Designing an antibody Fv against a Catenulispora YheU family protein

A surface that mixes aromatic rings, charged groups and exposed backbone poses a chemical problem: a binder must cover the nonpolar parts while making up for the water it strips from the polar ones. The site considered here, on a YheU family protein from Catenulispora, presented that mixture mostly on strands and loops.

The target sequence was: MDRVDLEALVVRLVDQVQRDGYAVEYEVEDPASLRELLRHEARHRGIRIQTGTVTADERAVWVYRPAEGESPRTSEEAE

The starting antibody Fv was: VH: QVQLVQSGAEVKKPGASVKVSCKASGYDITSLVIHWVRQAPGQGLEWMGYINPAMGYTKYNEKFRGKATMTSDTSASTAYMELSSLRSDDTAVYYCARPQVRNASFDYWGQGTTVTVSS VL: DIVMTQSPSTLSASVGDRVTITCKASQDINNNLAWYQQKPGKAPKLLISDASTLQSGVPSRFSGSGSGTEFTLTISSLQPDDFATYFCQQHIKTPSTFGQGTKLEIK

All structures and binding outcomes below were predicted by computer, not measured. Binder residues carry the prefix VH or VL, residues without a prefix belong to the target, and numbering is sequential along each chain. Each trial was built on and compared with the best design so far, called the template.

Trial 1 made the edit VH R102→Y in CDR-H3. The arginine had paired its backbone with T55, rested against W62 and the like-charged R73, and formed a salt bridge with E77. The edit likely disfavored complex formation. Tyrosine could not be placed reliably, so the loss of the salt bridge was only a possible cause.

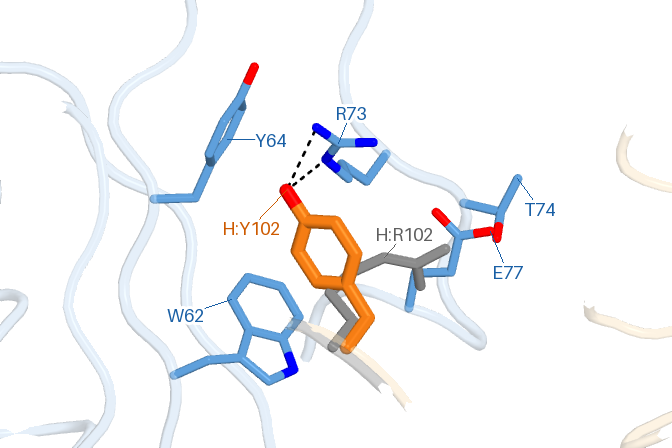
VH R102→Y near W62, R73 and E77, with the old side chain gray, the new one orange and target residues blue. The close-ups each come from a single predicted structure, whose polar contacts are dashed; the text follows the consensus of the predictions, so the two can differ.

Trial 2 tested VH N52→L in CDR-H2, where asparagine had grazed Y26. The variant was predicted to bind worse and was dropped. Its geometry was uncertain, but a small polar amide may have suited this spot better than a bulkier hydrocarbon.

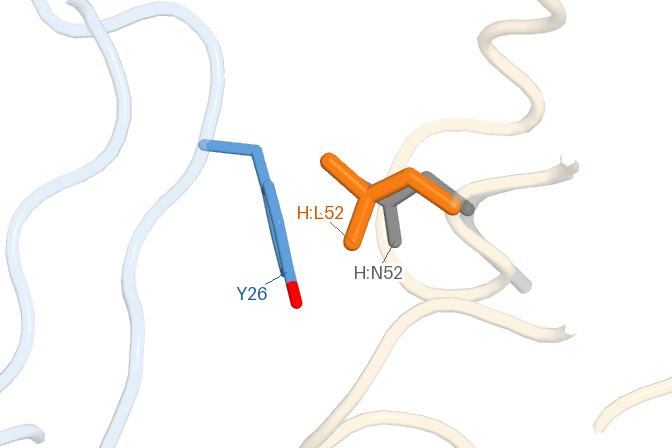
VH N52→L beside Y26, with the variant overlaid on the template's pose.

Trial 3 tested VH S31→I in CDR-H1, where serine had hydrogen-bonded to Q16 and leaned on Y22. When the edit was modeled, the complex was about as stable as before. No dependable structure emerged to explain this tolerance.

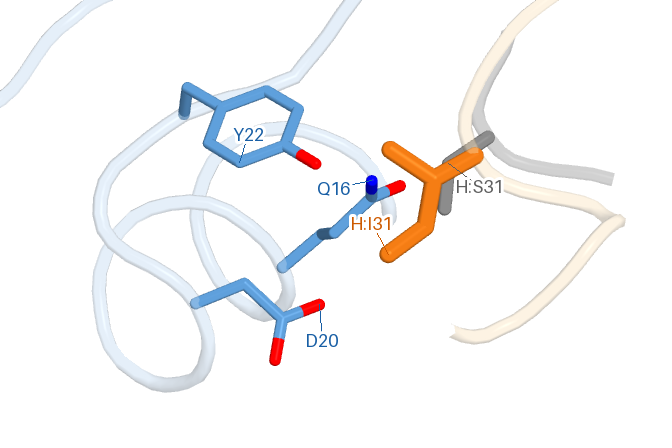
VH S31→I with Q16, D20 and Y22.

Trial 4 tested VL I92→K in CDR-L3, where isoleucine had brushed T55 and A56. With this edit, predicted binding improved, and the variant became the template. Lysine only grazed A56, so direct contacts did not explain the gain, though a positive charge may have suited this acidic target.

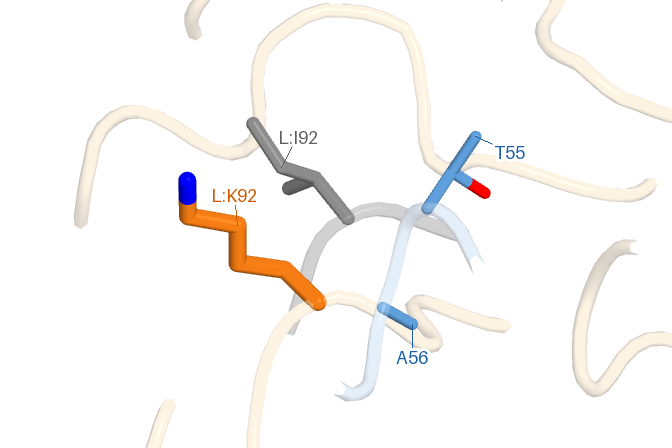
VL I92→K with T55 and A56.

Trial 5 tested VH L32→V, shortening a side chain that had nestled against Y22 and V24. The variant was expected to bind less tightly than the template. Its contacts were uncertain, but valine plausibly lacked the reach to cover this nonpolar patch.

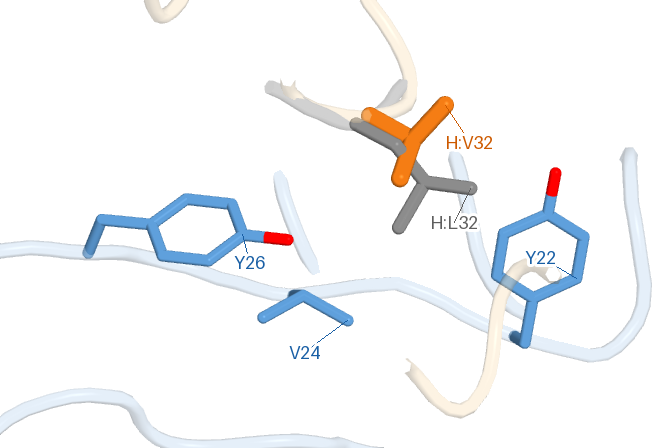
VH L32→V near Y22, V24 and Y26, overlaid on the template's pose.

Trial 6 tested VH M55→K in CDR-H2, where methionine had made no lasting target contact. The swap left a far stronger predicted binder, which became the template. Lysine formed a salt bridge with E25 and a hydrogen bond to the Y26 backbone. Elsewhere, VH N52 gained a hydrogen bond to E27, while VL D50 lost its salt bridge with R73. The gain probably came from placing an ammonium group where both a carboxylate and a backbone carbonyl could receive it.

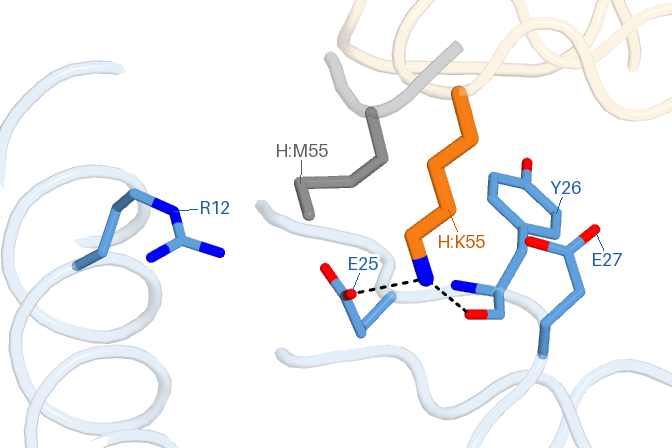
VH M55→K with E25, Y26 and E27.

Trial 7 combined VH A104→Y/VL S96→L in the two CDR3 loops, where neither old residue had steadily touched the target. The pair likely favored complex formation by a large margin, and both edits entered the template. Tyrosine lay against V54 and D57 and hydrogen-bonded to D57, while leucine skimmed A56. VH R102 traded its hydrogen bonding with T55 for a bond to Q50, and VL D50 regained R73. The contacts suggested that the ring filled unused space, but neither edit was tested alone.

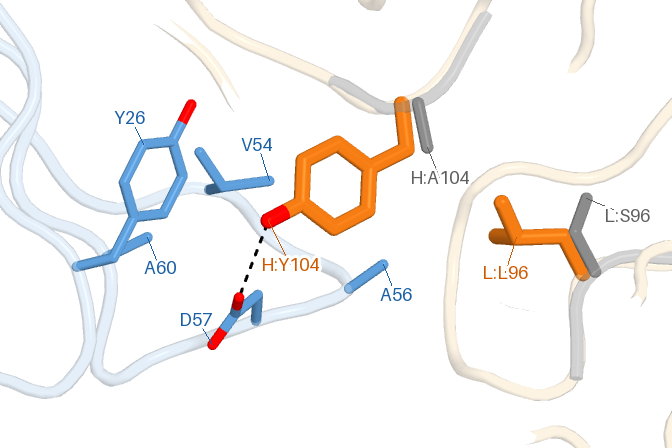
VH A104→Y/VL S96→L with V54, A56 and D57.

Trial 8 combined VH Y57→V/VL T94→W. Tyrosine had rested on E27, and threonine had just reached A56. The prediction was no gain and no loss, so the template stood. Valine still met E27, and tryptophan lay on D57 and hydrogen-bonded to the A56 backbone. These additions may have been offset by the loss of the VH Y50 hydrogen bond to D57 and the VL D50 bridge to R73.

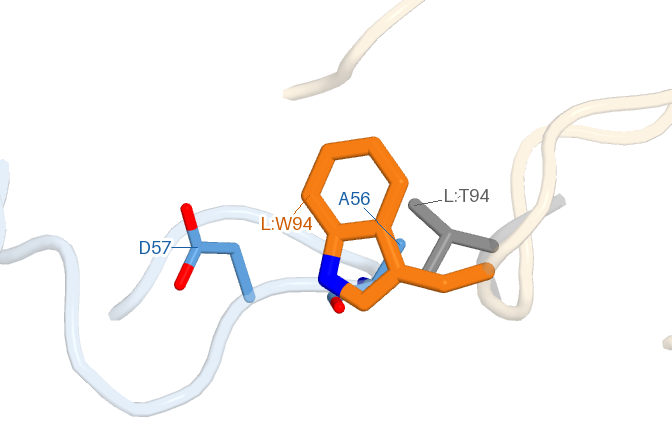
VL T94→W with A56 and D57.

Trial 9 combined VH Y57→T/VL K93→I, replacing the ring on E27 and a lysine at the fringe of A56. In the model, the stability of the complex was essentially unaffected. Isoleucine stayed peripheral, and threonine hydrogen-bonded to E27. However, VH K55 lost a salt bridge it had by then formed with E27, suggesting that one partner had simply replaced another.

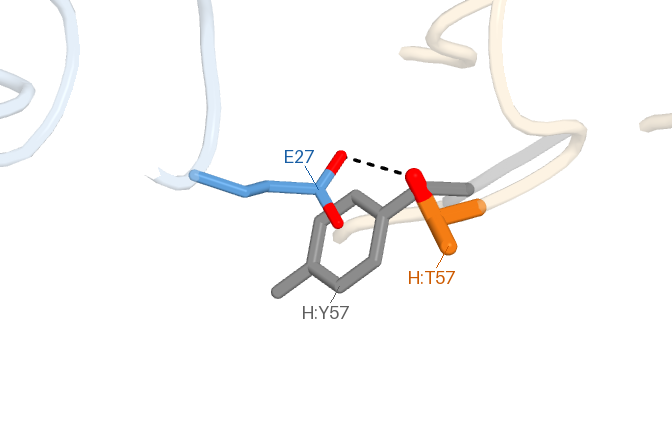
VH Y57→T with E27.

Trial 10 combined VH V33→T/VH Y57→T. Valine had lain against Y26 and hydrogen-bonded to it through the binder's backbone, while tyrosine had covered E27. Introducing the pair left predicted binding essentially unchanged. VH T33 preserved both Y26 interactions, probably because threonine resembles valine in shape, and E27 again exchanged VH K55 for VH T57.

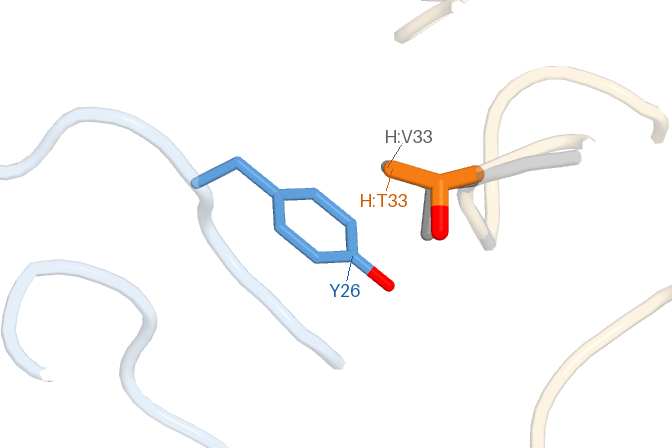
VH V33→T with Y26.

Trial 11 tested VH R102→G. In this template, arginine hydrogen-bonded to Q50, lay on W62 and Y64, and bridged to E77 while sitting near R73. The variant was expected to bind about as well as the template. Glycine made only glancing contact with T53, V54, T55 and W62, and VL D50 lost its bridge to R73. Arginine's attractions may have been largely canceled by desolvation and repulsion from R73.

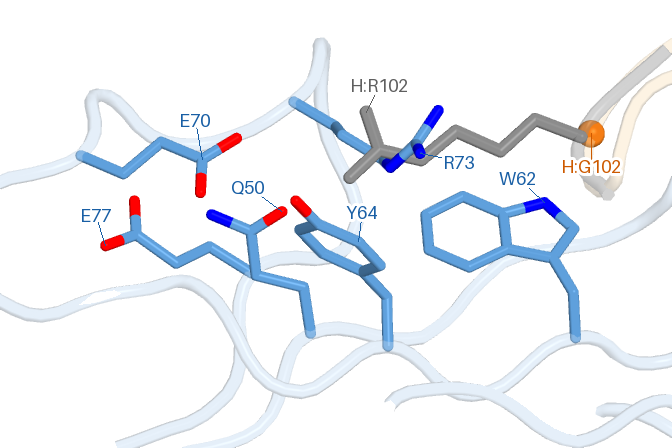
VH R102→G with Q50, W62, Y64, R73 and E77.

Trial 12 returned to VH R102→Y, again removing the arginine that touched Q50, W62, Y64 and E77. This time the swap left an equally good predicted binder. Tyrosine settled against W62 and R73 and paired its backbone with T55. The same edit had fared worse in trial 1, so the edits adopted since had perhaps reduced the reliance on arginine.

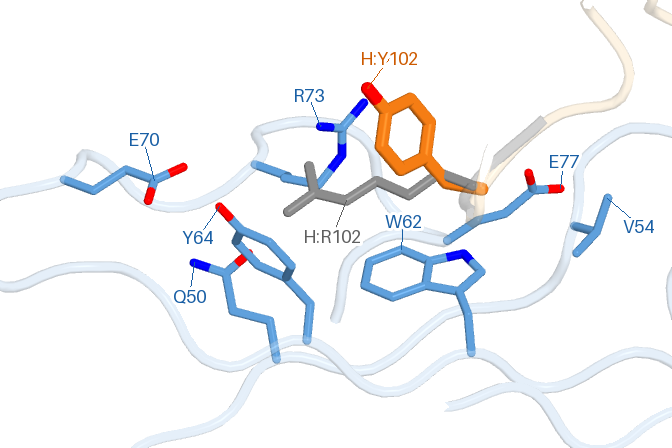
VH R102→Y with W62, Y64, R73 and E77.

Trial 13 tested VH R102→W, giving up those same arginine contacts for a larger ring. The edit likely left complex formation unaffected. Tryptophan covered W62, Y64 and R73 and made the backbone bond to T55, which apparently did no more than replace what arginine had offered.

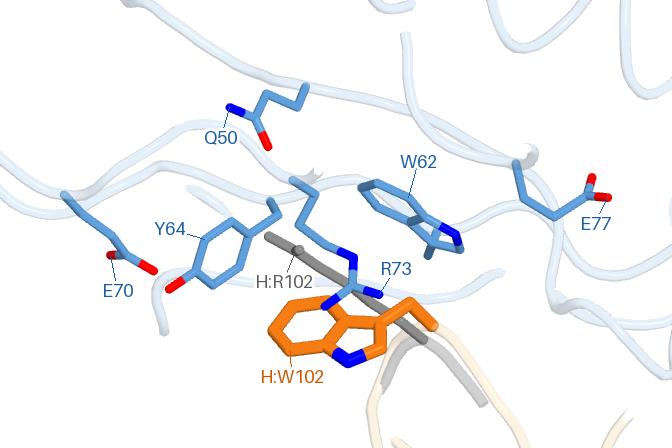
VH R102→W with W62, Y64, R73 and E77.

Trial 14 tested VH Y104→F. Tyrosine had lain on V54 and D57, with a hydrogen bond to the latter. The variant neither gained nor lost predicted affinity. Phenylalanine contacted V54, A56 and D57, while VH R102 shifted from Y64 toward the T55 backbone and VL D50 let go of R73. The hydroxyl therefore seemed dispensable.

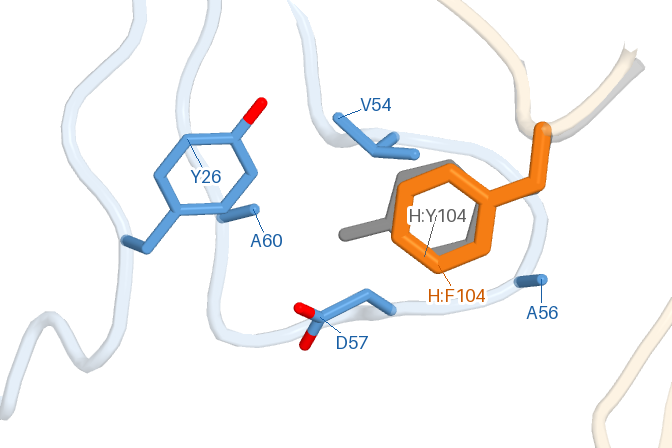
VH Y104→F with V54, A56 and D57.

Trial 15 tested VH Y57→K at the ring resting on E27. When this was modeled, the complex was neither stabilized nor destabilized. The new lysine touched E27 without forming a salt bridge, and VH K55 lost its own bridge to that residue. A second cation here appeared redundant.

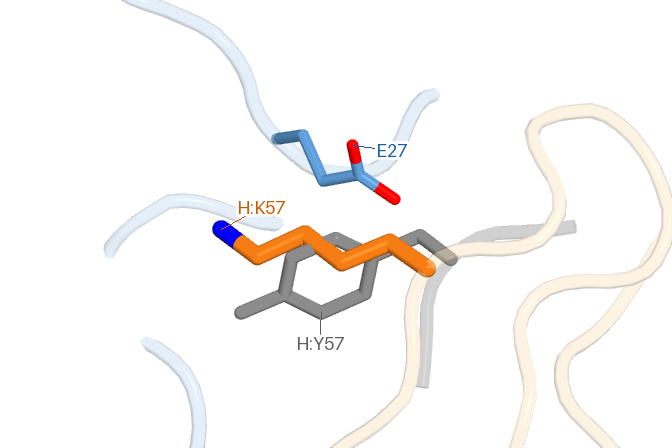
VH Y57→K with E27.

Trial 16 combined VH L32→Y/VL K92→H. Leucine had covered Y22 and V24, while lysine by now lay on T55 and paired its backbone with A56. Introducing the pair weakened predicted binding. Histidine kept the backbone bond, but tyrosine only brushed Y22 and Y26. VH S31 lost Q16 and Y22, and VH Y50 moved from D57 to E58. A poor fit of the ring would agree with trial 5, although the lost lysine could also have mattered.

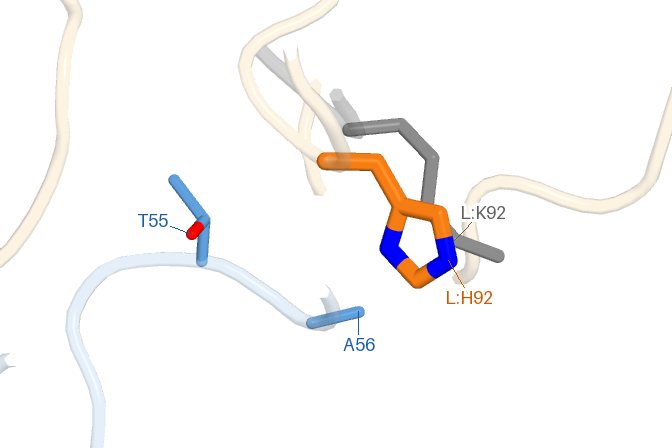
VL K92→H with T55 and A56.

Trial 17 tested VL K93→L, where lysine had only skirted A56. The variant was expected to bind less tightly than the template. Leucine pressed on A56 and D57, but the hydrogen bonds from VH Y50 to D57, VH N52 to E27 and VH S31 to Q16 disappeared, with new ones forming to E58 and Y22. Because isoleucine had been tolerated in the paired edit of trial 9, a shift caused by leucine's shape seemed a likelier reason than lost charge.

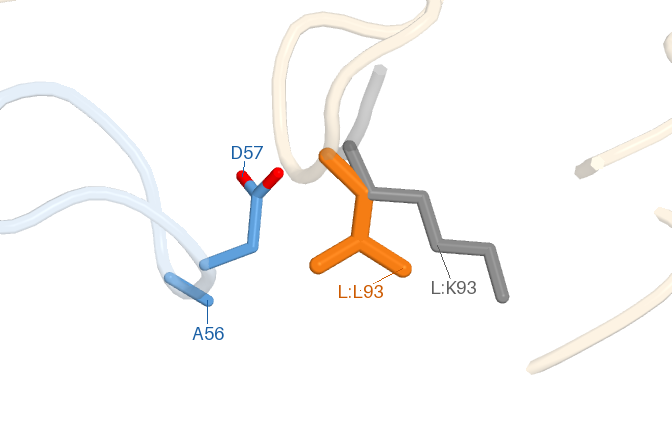
VL K93→L with A56 and D57.

The best design was the template from trial 7, which carried VH M55→K/VH A104→Y/VL I92→K/VL S96→L. It was predicted to bind far better than the start, with a confidently modeled interface.

Its sequence was: VH: QVQLVQSGAEVKKPGASVKVSCKASGYDITSLVIHWVRQAPGQGLEWMGYINPAKGYTKYNEKFRGKATMTSDTSASTAYMELSSLRSDDTAVYYCARPQVRNYSFDYWGQGTTVTVSS VL: DIVMTQSPSTLSASVGDRVTITCKASQDINNNLAWYQQKPGKAPKLLISDASTLQSGVPSRFSGSGSGTEFTLTISSLQPDDFATYFCQQHKKTPLTFGQGTKLEIK

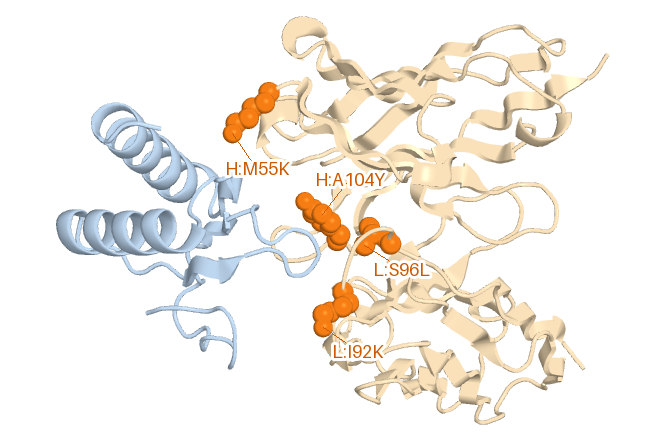
The final complex, with the target pale blue, the binder pale orange and side chains that differ from the start as orange spheres.

Overall, the predictions favored lysine at VH 55, facing E25, E27 and the Y26 backbone, and lysine at VL 92, beside T55 and A56. They also favored tyrosine or phenylalanine at VH 104, over V54 and D57, together with leucine at VL 96. The target's aromatic rings were met by VH L32 on Y22, VH V101 on Y22 and W62, and valine or threonine at VH 33 on Y26. VH 57 accepted varied side chains, as did VH 102 once the other edits were in place, but extra contacts there brought no predicted gain. The edits to avoid were leucine at VH 52 or VL 93, a shorter side chain at VH 32, and possibly a bulky ring at that position.